# Reading an Antibody Interface, Mutation by Mutation

Target: colicin immunity domain-containing protein from Campylobacter, possibly one domain of it: MMILLNTINGSSFVIYNNFLTLMKDFANDKIDASTYQTQFFKLLHKNDGFFNNYYDVMQSLFYDVEEYCPIKELRNAGEIDEIALKNSTINTLNQIKP

Starting antibody, heavy and light variable chains, each numbered sequentially: VH: EVQLQQSGAELVKPGASVKLSCKASGYTYKYYLMHWVKQRPGRGLEWIGRINTFFGRAKYNLKFKSKATLTVDKPSSTAYMQLSSLTSEDSAVYYCARFDFDDDGPLHYWGQGTTLTVSS VL: QAVVTQESALTTSPGETVTLTCRSSTGAVTNSYDLNWVQEKPRHLFTGLIGGTSNRAPGVPARFSGSLIGNKAALTITGAQTEDEAIYFCALNVSLYSVFGGGTKLTVL

Predicted structure:
């Protein structure tokens, strides 16, 4: 009975709009990159149906969010800063708008 | 409850490779990180790397990038770490630890450890 | 690069309050870092206690609390018990990487 609660609350359209809101908030500087990264993966973790429905549309953004490192001294080659993450987020928003 | 079951102790010769496993069981979400950690006496804990269990993408501590290879098998919920070109410096206890993206406890679940002994 | 520093050992008594600290060489510990506290008991029994700097993991006793004090992360045990004798590791999580401190051996006499 209770097994389905996350699935019911995680409808694909609601989850997609939650990601859009999060992306817009970051793009408009309402949240910082560390908050964006944390909340992005919390949404993804809770809503595994999202993987099945939107994987191809958002794959490169998922990777860029993983590649973000806020501390320069810990940042490896290929990892990105807040500016690159914001550009990736804006570019993704532009690709998925009708 | 999530439990992590690691493979048994290994005794291997220098120059060989070994593949350690970590099987997750219990009710779980598909998207989480599996971390691998090395413990030697008096050396504390060393983070080896982590793998995204859904995408299969791994990130490594640069110290271990040429030593360790992380993979996952999603159907069996099993993460693997292969250690290559073994030397006595690789003798240690190796742990897997699960990182969930929630507020309550990233790295909450740890495996029991696998002892690796590299001996000529 | 990043070094996470902890007290090597602390001694307390049952019923006392004890605070363990964790400092990063990359600067002041802030809410932008995800700090974890992990307990190691004998026979390599590892348990995550605190994540997100202050969030207690499920089943962890309420006497354990995490906080920021000045430039450091802190694990406070309010009313220490003999079973709290263990090694406590701080882990700094940055962009899904982890850096462990050297561990603090807590003795409860």
């Amino acid at each position: 009975m209770m097994i389905l609660l996350n699935t019911i609350n995680g409808s694909s359209f609601v989850i997609y709009n939650n990601f859009l809101t999060l992306m817009k908030d970051f793009a408009n500087d309402k949240i910082d990159a560390s908050t964006y990264q944390t909340q992005f993966f919390k949404l993804l973790h809770k809503n595994d149906g999202f993987f099945n429905n939107y994987y191809d549309v958002m794959q490169s953004l998922f990777y860029d969010v993983e590649e973000y490192c806020p501390i320069k001294e810990l940042r490896n080659a290929g990892e990105i800063d807040e500016i690159a993450l914001k550009n990736s987020t804006i570019n993704t928003l532009n690709q998925i708008k009708p | 409850e999530v439990q992590l079951q690691q493979s048994g102790a290994e005794l291997v010769k220098p120059g060989a490779s070994v593949k350690l496993s970590c099987k997750a069981s219990g009710y779980t979400y598909k998207y989480y990180l599996m971390h691998w950690v090395k413990q030697r006496p008096g050396r504390g804990l060393e983070w080896i790397g982590r793998i995204n269990t859904f995408f299969g993408r791994a990130k490594y501590n640069l110290k271990f990038k040429s030593k360790a290879t992380l993979t996952v098998d999603k159907p069996s919920s099993t993460a693997y770490m292969q250690l290559s070109s073994l030397t006595s410096e690789d003798s240690a206890v190796y742990y897997c630890a699960r990182f969930d993206f929630d507020d309550d406890g990233p790295l909450h679940y740890w495996g029991q450890g696998t002892t690796l002994t590299v001996s000529s | 690069q990043a070094v996470v520093t902890q007290e090597s050992a602390l001694t307390t008594s049952p019923g006392e309050t004890v605070t363990l600290t964790c400092r990063s060489s990359t600067g002041a510990v802030t809410n932008s870092y995800d700090l974890n506290w992990v307990q190691e008991k004998p026979r390599h029994l590892f348990t995550g206690l605190i994540g997100g700097t202050s969030n207690r993991a499920p089943g962890v006793p309420a006497r354990f609390s995490g906080s920021l004090i000045g430039n450091k992360a802190a694990l406070t045990i309010t009313g220490a018990q003999t079973e709290d004798e263990a090694i406590y590791f701080c882990a700094l999580n940055v962009s899904l990487y982890s850096v462990f401190g050297g561990g603090t051996k807590l003795t409860v006499l």

Nothing here was tested at the bench: the structures and every effect on binding are a model's predictions.

## 1. Round 1

Q: How is the predicted thermodynamic favourability of binding affected by three heavy-chain mutations: Y to F at position 31, F to Y at position 55 and F to I at position 101?

A: It is essentially unaffected, so the parent sequence stays. Heavy-chain Y31 packs on the target's F41 and L44, and its backbone hydrogen-bonds to H45; F31 packs on L44, F51 and F62 instead. Y55 keeps F62 and Y63 but trades F51 for Y55 of the target. I101 moves from F41 to T38. Each replacement still offers a sizeable nonpolar surface, which probably explains the tie.

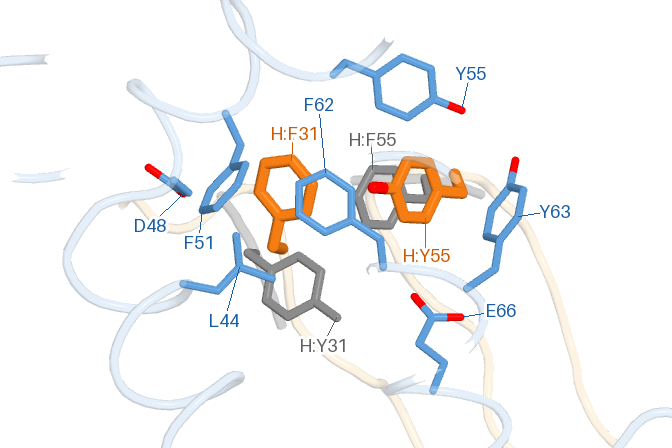
Heavy-chain Y31F and F55Y, with the old side chains in gray, the new ones in orange and target residues including L44, F51, F62 and Y63 in blue. These views use one predicted model apiece and draw its polar contacts as dashes; only those that persist from model to model count as bonds in the text.

## 2. Round 2

Q: Heavy-chain Y to D at position 31 with light-chain S to N at position 32: keep or toss, binding-wise?

A: Toss; predicted binding worsens, and the parent sequence stays. Heavy-chain Y31 sits against the target's F41 and L44, while light-chain S32 has no steady contact. The variant's modelled placement is too uncertain to read new contacts. A small, charged aspartate is likely a poor substitute for an aromatic ring beside nonpolar residues, though this pair alone cannot settle which mutation is to blame.

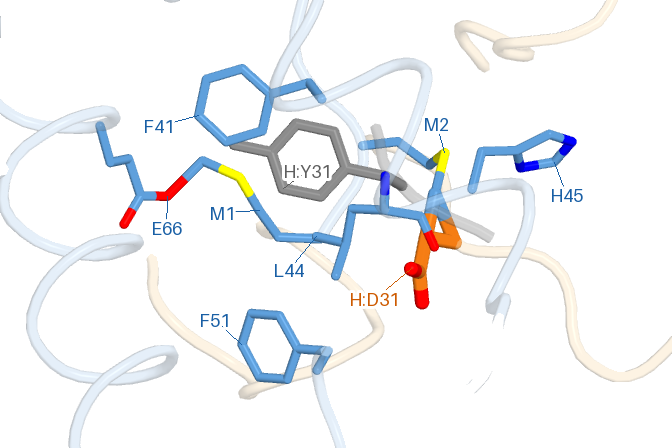
Heavy-chain Y31D, with target residues including F41, L44 and H45.

## 3. Round 3

Q: Rate heavy-chain F to Y at position 101 with light-chain S to D at position 95: helps, hurts, or neutral?

A: Hurts, by prediction; the parent sequence stays. Heavy-chain F101 packs on the target's F41. Light-chain S95 hydrogen-bonds to Q37 and to the backbone of Y68, and packs on C69. No reliable contacts can be read for the variant. One possible reason is that D95 brings negative charge near the target's acidic E66 and E67, but the two mutations are not separated.

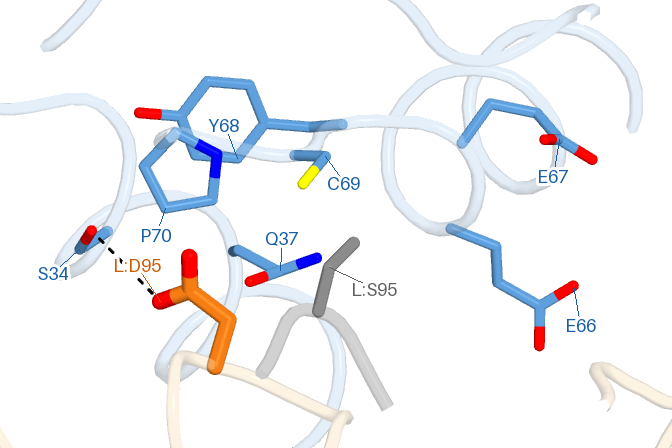
Light-chain S95D, with target residues including Q37, E66, E67 and Y68.

## 4. Round 4

Q: Does the variant with heavy-chain Y to F at position 31 and F to G at position 101 weaken or strengthen the predicted association of the binder with the target?

A: It does neither to any clear degree, and the parent sequence stays. F31 holds the target's F41 and L44, keeps the backbone hydrogen bond to H45 and adds F62. G101 has no side chain to pack on F41 and only grazes K42, while neighbouring heavy-chain D103 loses its salt bridge with K42. The gains around F31 may offset those losses.

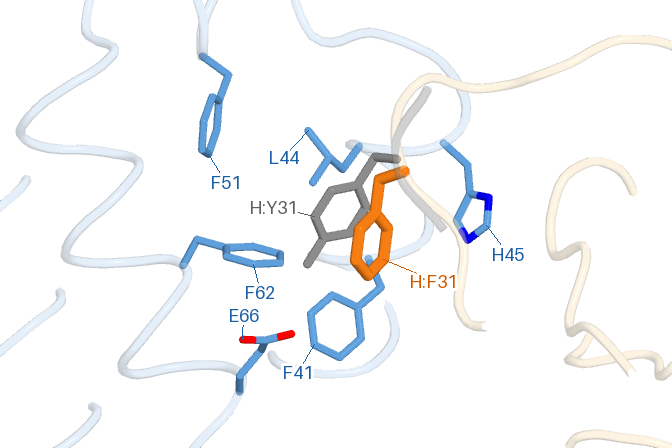
Heavy-chain Y31F, with target residues including F41, L44, H45 and F62.

## 5. Round 5

Q: How is the predicted thermodynamic favourability of binding affected by heavy-chain R to I at position 50 and F to M at position 55, with light-chain Y to R at position 33?

A: It is about unchanged; the parent sequence stays. Heavy-chain R50 only grazes the target's E66, and I50 makes no steady contact. M55 keeps F62 and gains Q59, but gives up F51 and Y63. Light-chain R33 loses Y33's packing on I71. Methionine is long and nonpolar, so it plausibly keeps part of phenylalanine's role.

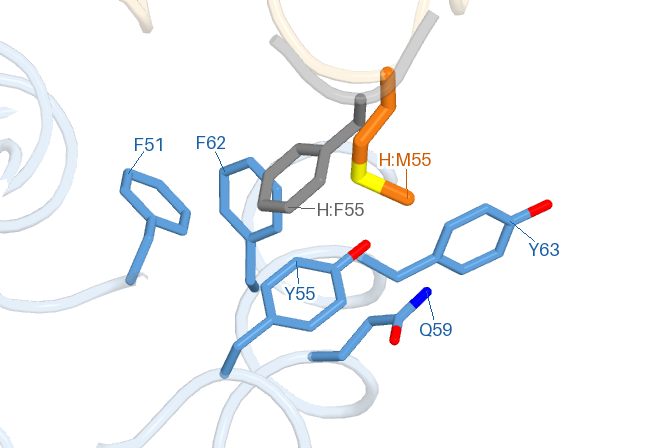
Heavy-chain F55M, with target residues including F51, Q59, F62 and Y63.

## 6. Round 6

Q: Heavy-chain K to R at position 30, with light-chain Y to F at position 33 and L to E at position 96: keep or toss, binding-wise?

A: Toss; binding is predicted to worsen, and the parent sequence stays. Heavy-chain K30 lies near the target's D48, light-chain Y33 packs on I71, and light-chain L96 lies near E66. The variant's own contacts are too uncertain to use. E96 would put like charge beside E66, a likely but unproven cause among three mutations.

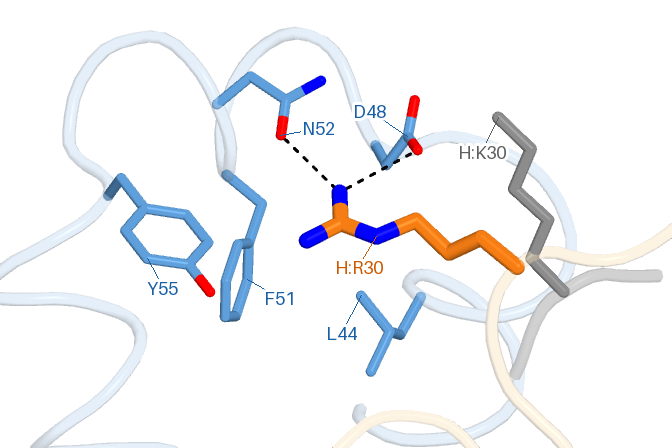
Heavy-chain K30R, with target residues including L44, D48 and F51.

## 7. Round 7

Q: Rate heavy-chain R to Y at position 57: helps, hurts, or neutral?

A: Neutral, by prediction; the parent sequence stays. R57 packs on the target's Y63 and forms salt bridges with E66 and E67. Y57 gives up those charge pairs but packs on both Y63 and E66. Aromatic packing seems able to compensate for the lost charge here.

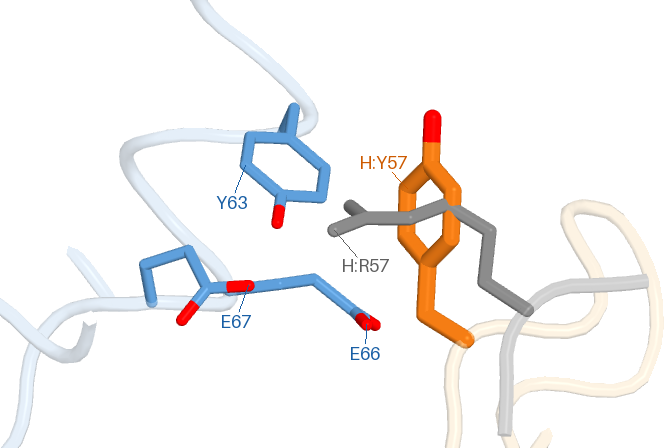
Heavy-chain R57Y, with target residues Y63, E66 and E67.

## 8. Round 8

Q: Does the variant with heavy-chain K to T at position 30 and H to E at position 108, plus light-chain N to T at position 31, weaken or strengthen the predicted association of the binder with the target?

A: It weakens it, so the parent sequence stays. Only heavy-chain K30 starts near the target, beside D48; the other two positions have no steady contact. Threonine removes a positive charge next to that acid, which may contribute. The contacts do not otherwise explain the result, and the variant's placement is uncertain.

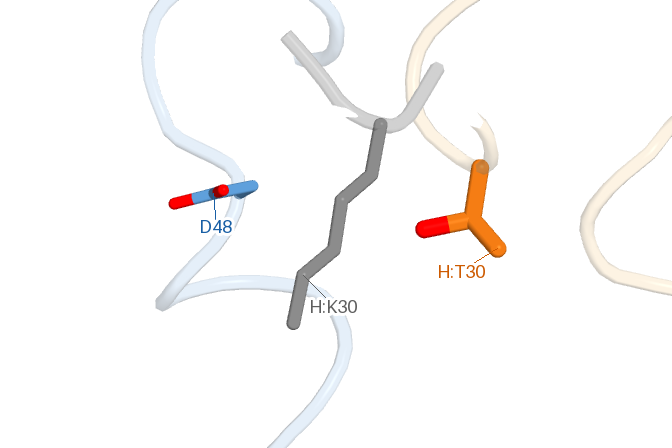
Heavy-chain K30T, laid onto the earlier design's pose, with target residue D48.

## 9. Round 9

Q: How is the predicted thermodynamic favourability of binding affected by heavy-chain R to W at position 57 and K to Y at position 59?

A: It goes down, by a large margin; the parent sequence stays. R57 pairs with the target's E66 and E67, and K59 with E67 and E79. Together the mutations remove both positive charges facing this acidic patch, a likely reason for the drop. Since R57Y alone is neutral, losing the arginine need not be harmful by itself, but W57 and Y59 are not tested apart.

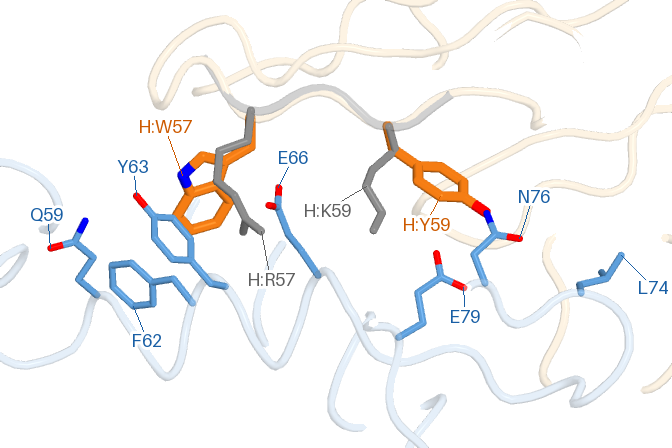
Heavy-chain R57W and K59Y, laid onto the earlier design's pose, with target residues including Y63, E66 and E79.

## 10. Round 10

Q: Heavy-chain F to L at position 55: keep or toss, binding-wise?

A: Toss; predicted binding worsens, and the parent sequence stays. F55 packs on the target's F51, F62 and Y63. Leucine is nonpolar too, but smaller and without a ring, so it probably fills this aromatic pocket less well. New contacts cannot be read with confidence.

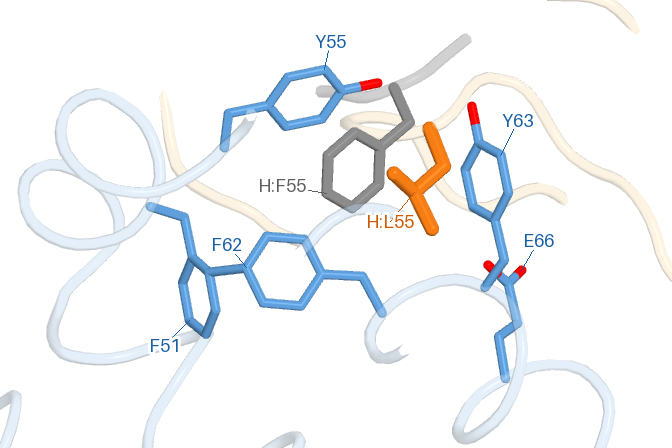
Heavy-chain F55L, with target residues including F51, F62 and Y63.

## 11. Round 11

Q: Rate three heavy-chain mutations, N to H at position 52, D to N at position 100 and F to V at position 101: helps, hurts, or neutral?

A: Neutral, by prediction; the parent sequence stays. H52 swaps N52's hydrogen bond to the target's E66 for packing on F62. Position 100 has no steady contact before or after. V101 moves from F41 to H45, and heavy-chain K30 gains a salt bridge with D48. The new contacts may balance those lost.

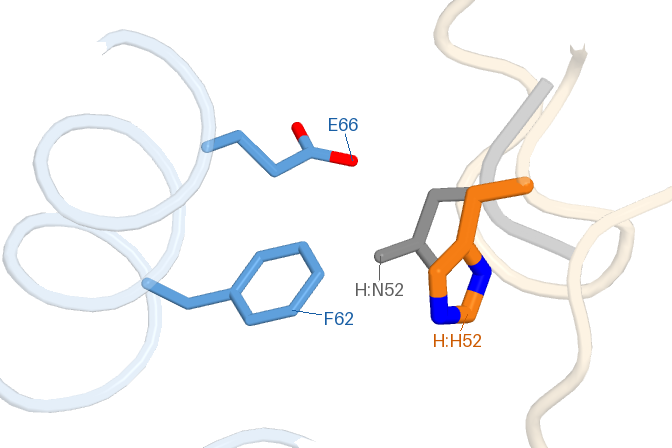
Heavy-chain N52H, with target residues F62 and E66.

## 12. Round 12

Q: Does the light-chain S to N variant at position 32 weaken or strengthen the predicted association of the binder with the target?

A: It does neither, and the parent sequence stays. S32 has no steady contact, and N32 merely grazes the target's D32 and S34, though the modelled pose shifts. One small polar residue replaces another at the margin. This also makes Y31D the likelier culprit in round 2, where the two mutations came together.

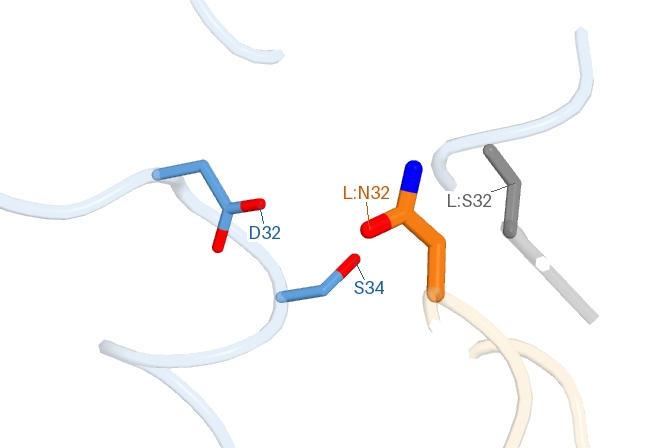
Light-chain S32N, with target residues D32 and S34.

## 13. Round 13

Q: How is the predicted thermodynamic favourability of binding affected by heavy-chain F to S at position 54 and D to W at position 100?

A: It goes down; the parent sequence stays. F54 packs on the target's F51, while D100 has no steady contact. Serine is small and polar, so losing that aromatic packing is a plausible cause, but the bulky W100 could also be responsible. The variant's contacts are uncertain.

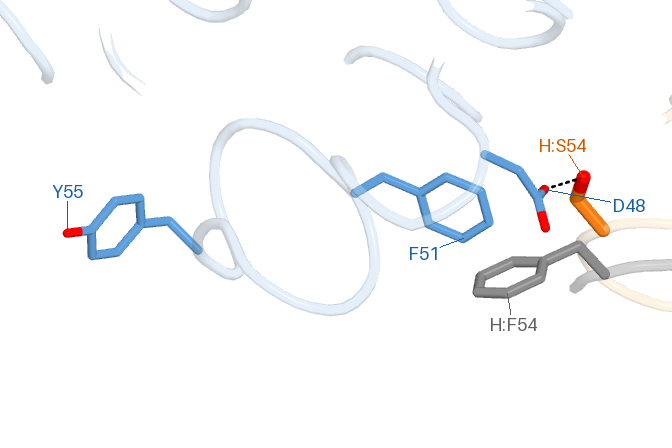
Heavy-chain F54S, with target residues D48, F51 and Y55.

## 14. Round 14

Q: Heavy-chain Y to L at position 31: keep or toss, binding-wise?

A: Either; predicted binding is about the same, and the parent sequence stays. L31 still packs on the target's L44, adds H45 and keeps the backbone hydrogen bond there, though it leaves F41. A nonpolar side chain seems sufficient at this spot, with or without a ring.

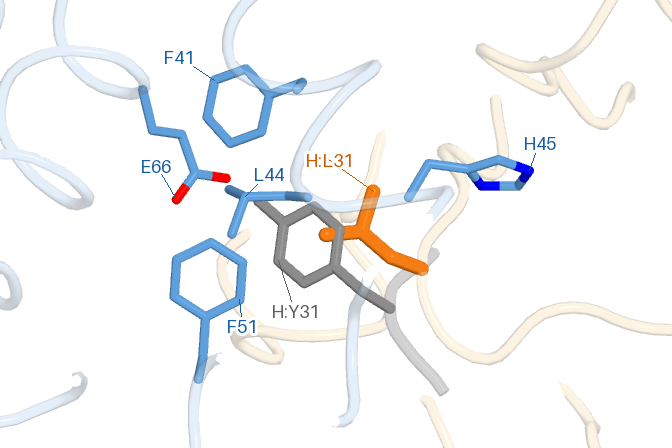
Heavy-chain Y31L, with target residues including F41, L44 and H45.

## 15. Round 15

Q: Rate light-chain L to S at position 96 with Y to R at position 97: helps, hurts, or neutral?

A: Helps, by a large predicted margin; both mutations are carried into a new parent sequence. Y97 hydrogen-bonds to the target's E79 and packs on it. R97 forms a salt bridge with E79, hydrogen-bonds to the backbone of L74 and packs on N76. S96, like L96, only grazes E66. The pose also shifts, costing light-chain V94 its packing on P70 and I71. Opposite charges at R97 and E79 likely help, though L96S is not tested separately.

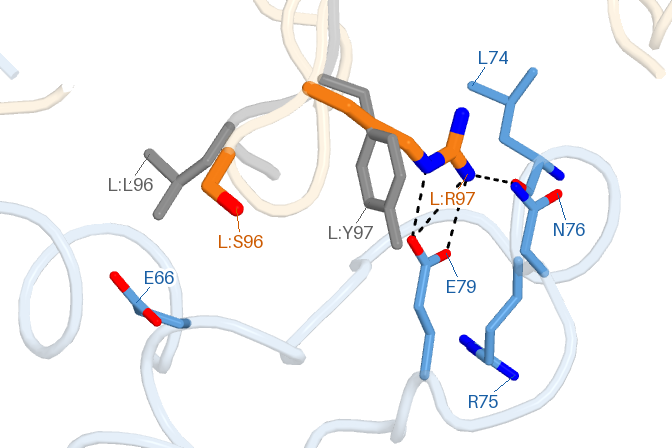
Light-chain Y97R and L96S, with target residues including E66, L74, N76 and E79.

## 16. Round 16

Q: Does the variant with heavy-chain Y to F at position 31 and L to F at position 33, plus light-chain S to G at position 95, weaken or strengthen the predicted association of the binder with the target?

A: It strengthens it; all three mutations join the parent sequence. In the current parent, Y31 packs on the target's F41, L44 and F62 and hydrogen-bonds to E66. F31 packs on L44 and H45, while F33, where leucine only grazed E66, now packs on F41. G95 gives up the side-chain hydrogen bonds of S95. Added aromatic packing by F33 may outweigh that loss, but the pose shifts and the three mutations cannot be ranked.

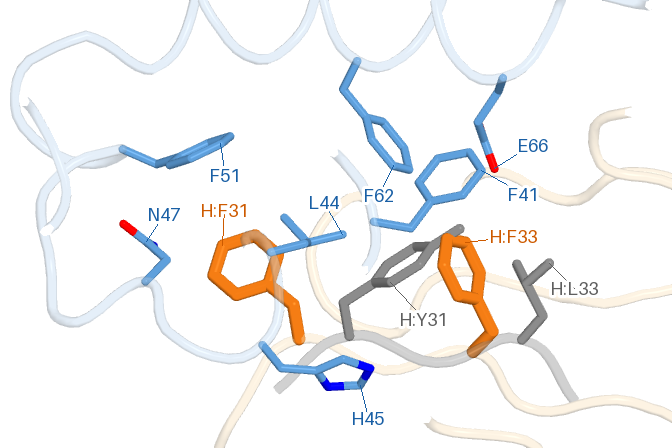
Heavy-chain Y31F and L33F, with target residues including F41, L44, H45 and E66.

## 17. Round 17

Q: How is the predicted thermodynamic favourability of binding affected by heavy-chain R to Y at position 57, now made in the current parent sequence?

A: It goes up, and Y57 is carried forward. R57 packs on the target's Y63 and forms salt bridges with E66 and E67. Y57 packs on all three and hydrogen-bonds to E67, while heavy-chain F33 gains packing on E66. The same mutation is neutral in round 7, so its benefit appears to depend on the surrounding changes, perhaps including F33.

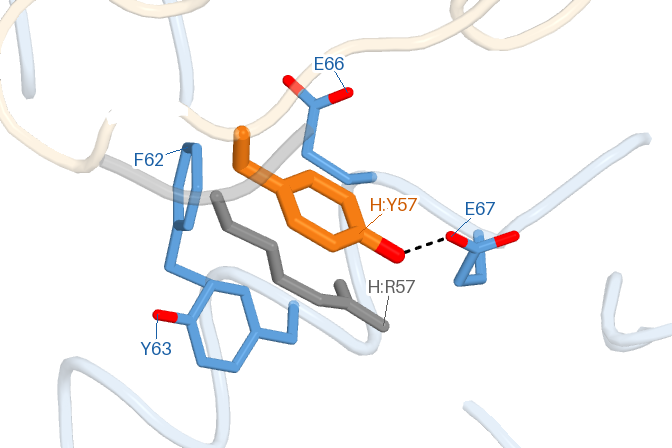
Heavy-chain R57Y, with target residues F62, Y63, E66 and E67.

## What this target wants from a binder

The overall best design by prediction is the round 17 variant, carrying heavy-chain Y31F, L33F and R57Y with light-chain S95G, L96S and Y97R: VH: EVQLQQSGAELVKPGASVKLSCKASGYTYKFYFMHWVKQRPGRGLEWIGRINTFFGYAKYNLKFKSKATLTVDKPSSTAYMQLSSLTSEDSAVYYCARFDFDDDGPLHYWGQGTTLTVSS VL: QAVVTQESALTTSPGETVTLTCRSSTGAVTNSYDLNWVQEKPRHLFTGLIGGTSNRAPGVPARFSGSLIGNKAALTITGAQTEDEAIYFCALNVGSRSVFGGGTKLTVL

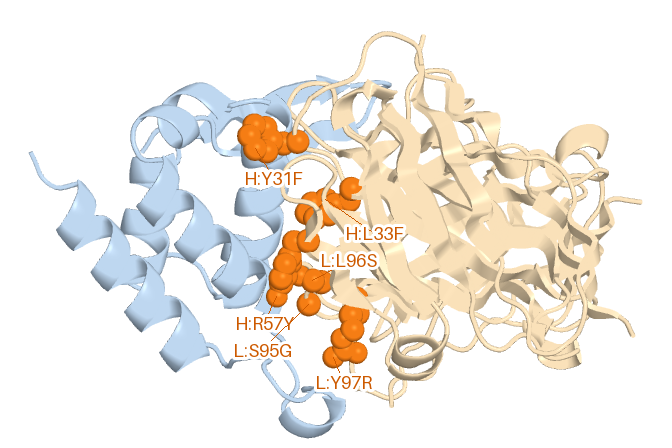
The whole final complex, target pale blue and binder pale orange, with the side chains that differ from the start as orange spheres.

The predictions favor a nonpolar or aromatic heavy-chain surface against the target's F41, L44, F51 and F62. Position 31 accepts Y, F or L, but probably not D. Position 55 is best kept as F: L is worse alone, while Y and M are tolerated only in combinations. F54 is worth keeping, and F33 looks useful, though neither is isolated. Position 101 is forgiving, since I, G and V all appear in neutral sets.

Around the acidic E66, E67 and E79, the predictions favor Y at heavy-chain position 57, K at 59 and R at light-chain position 97. Replacing 57 and 59 together, with W and Y, is the costliest change seen. Near E66, acids at light-chain positions 95 and 96 are best avoided; both appear in weakened sets, though never alone. Heavy-chain K30, near D48, is also safer left alone, with the same doubt.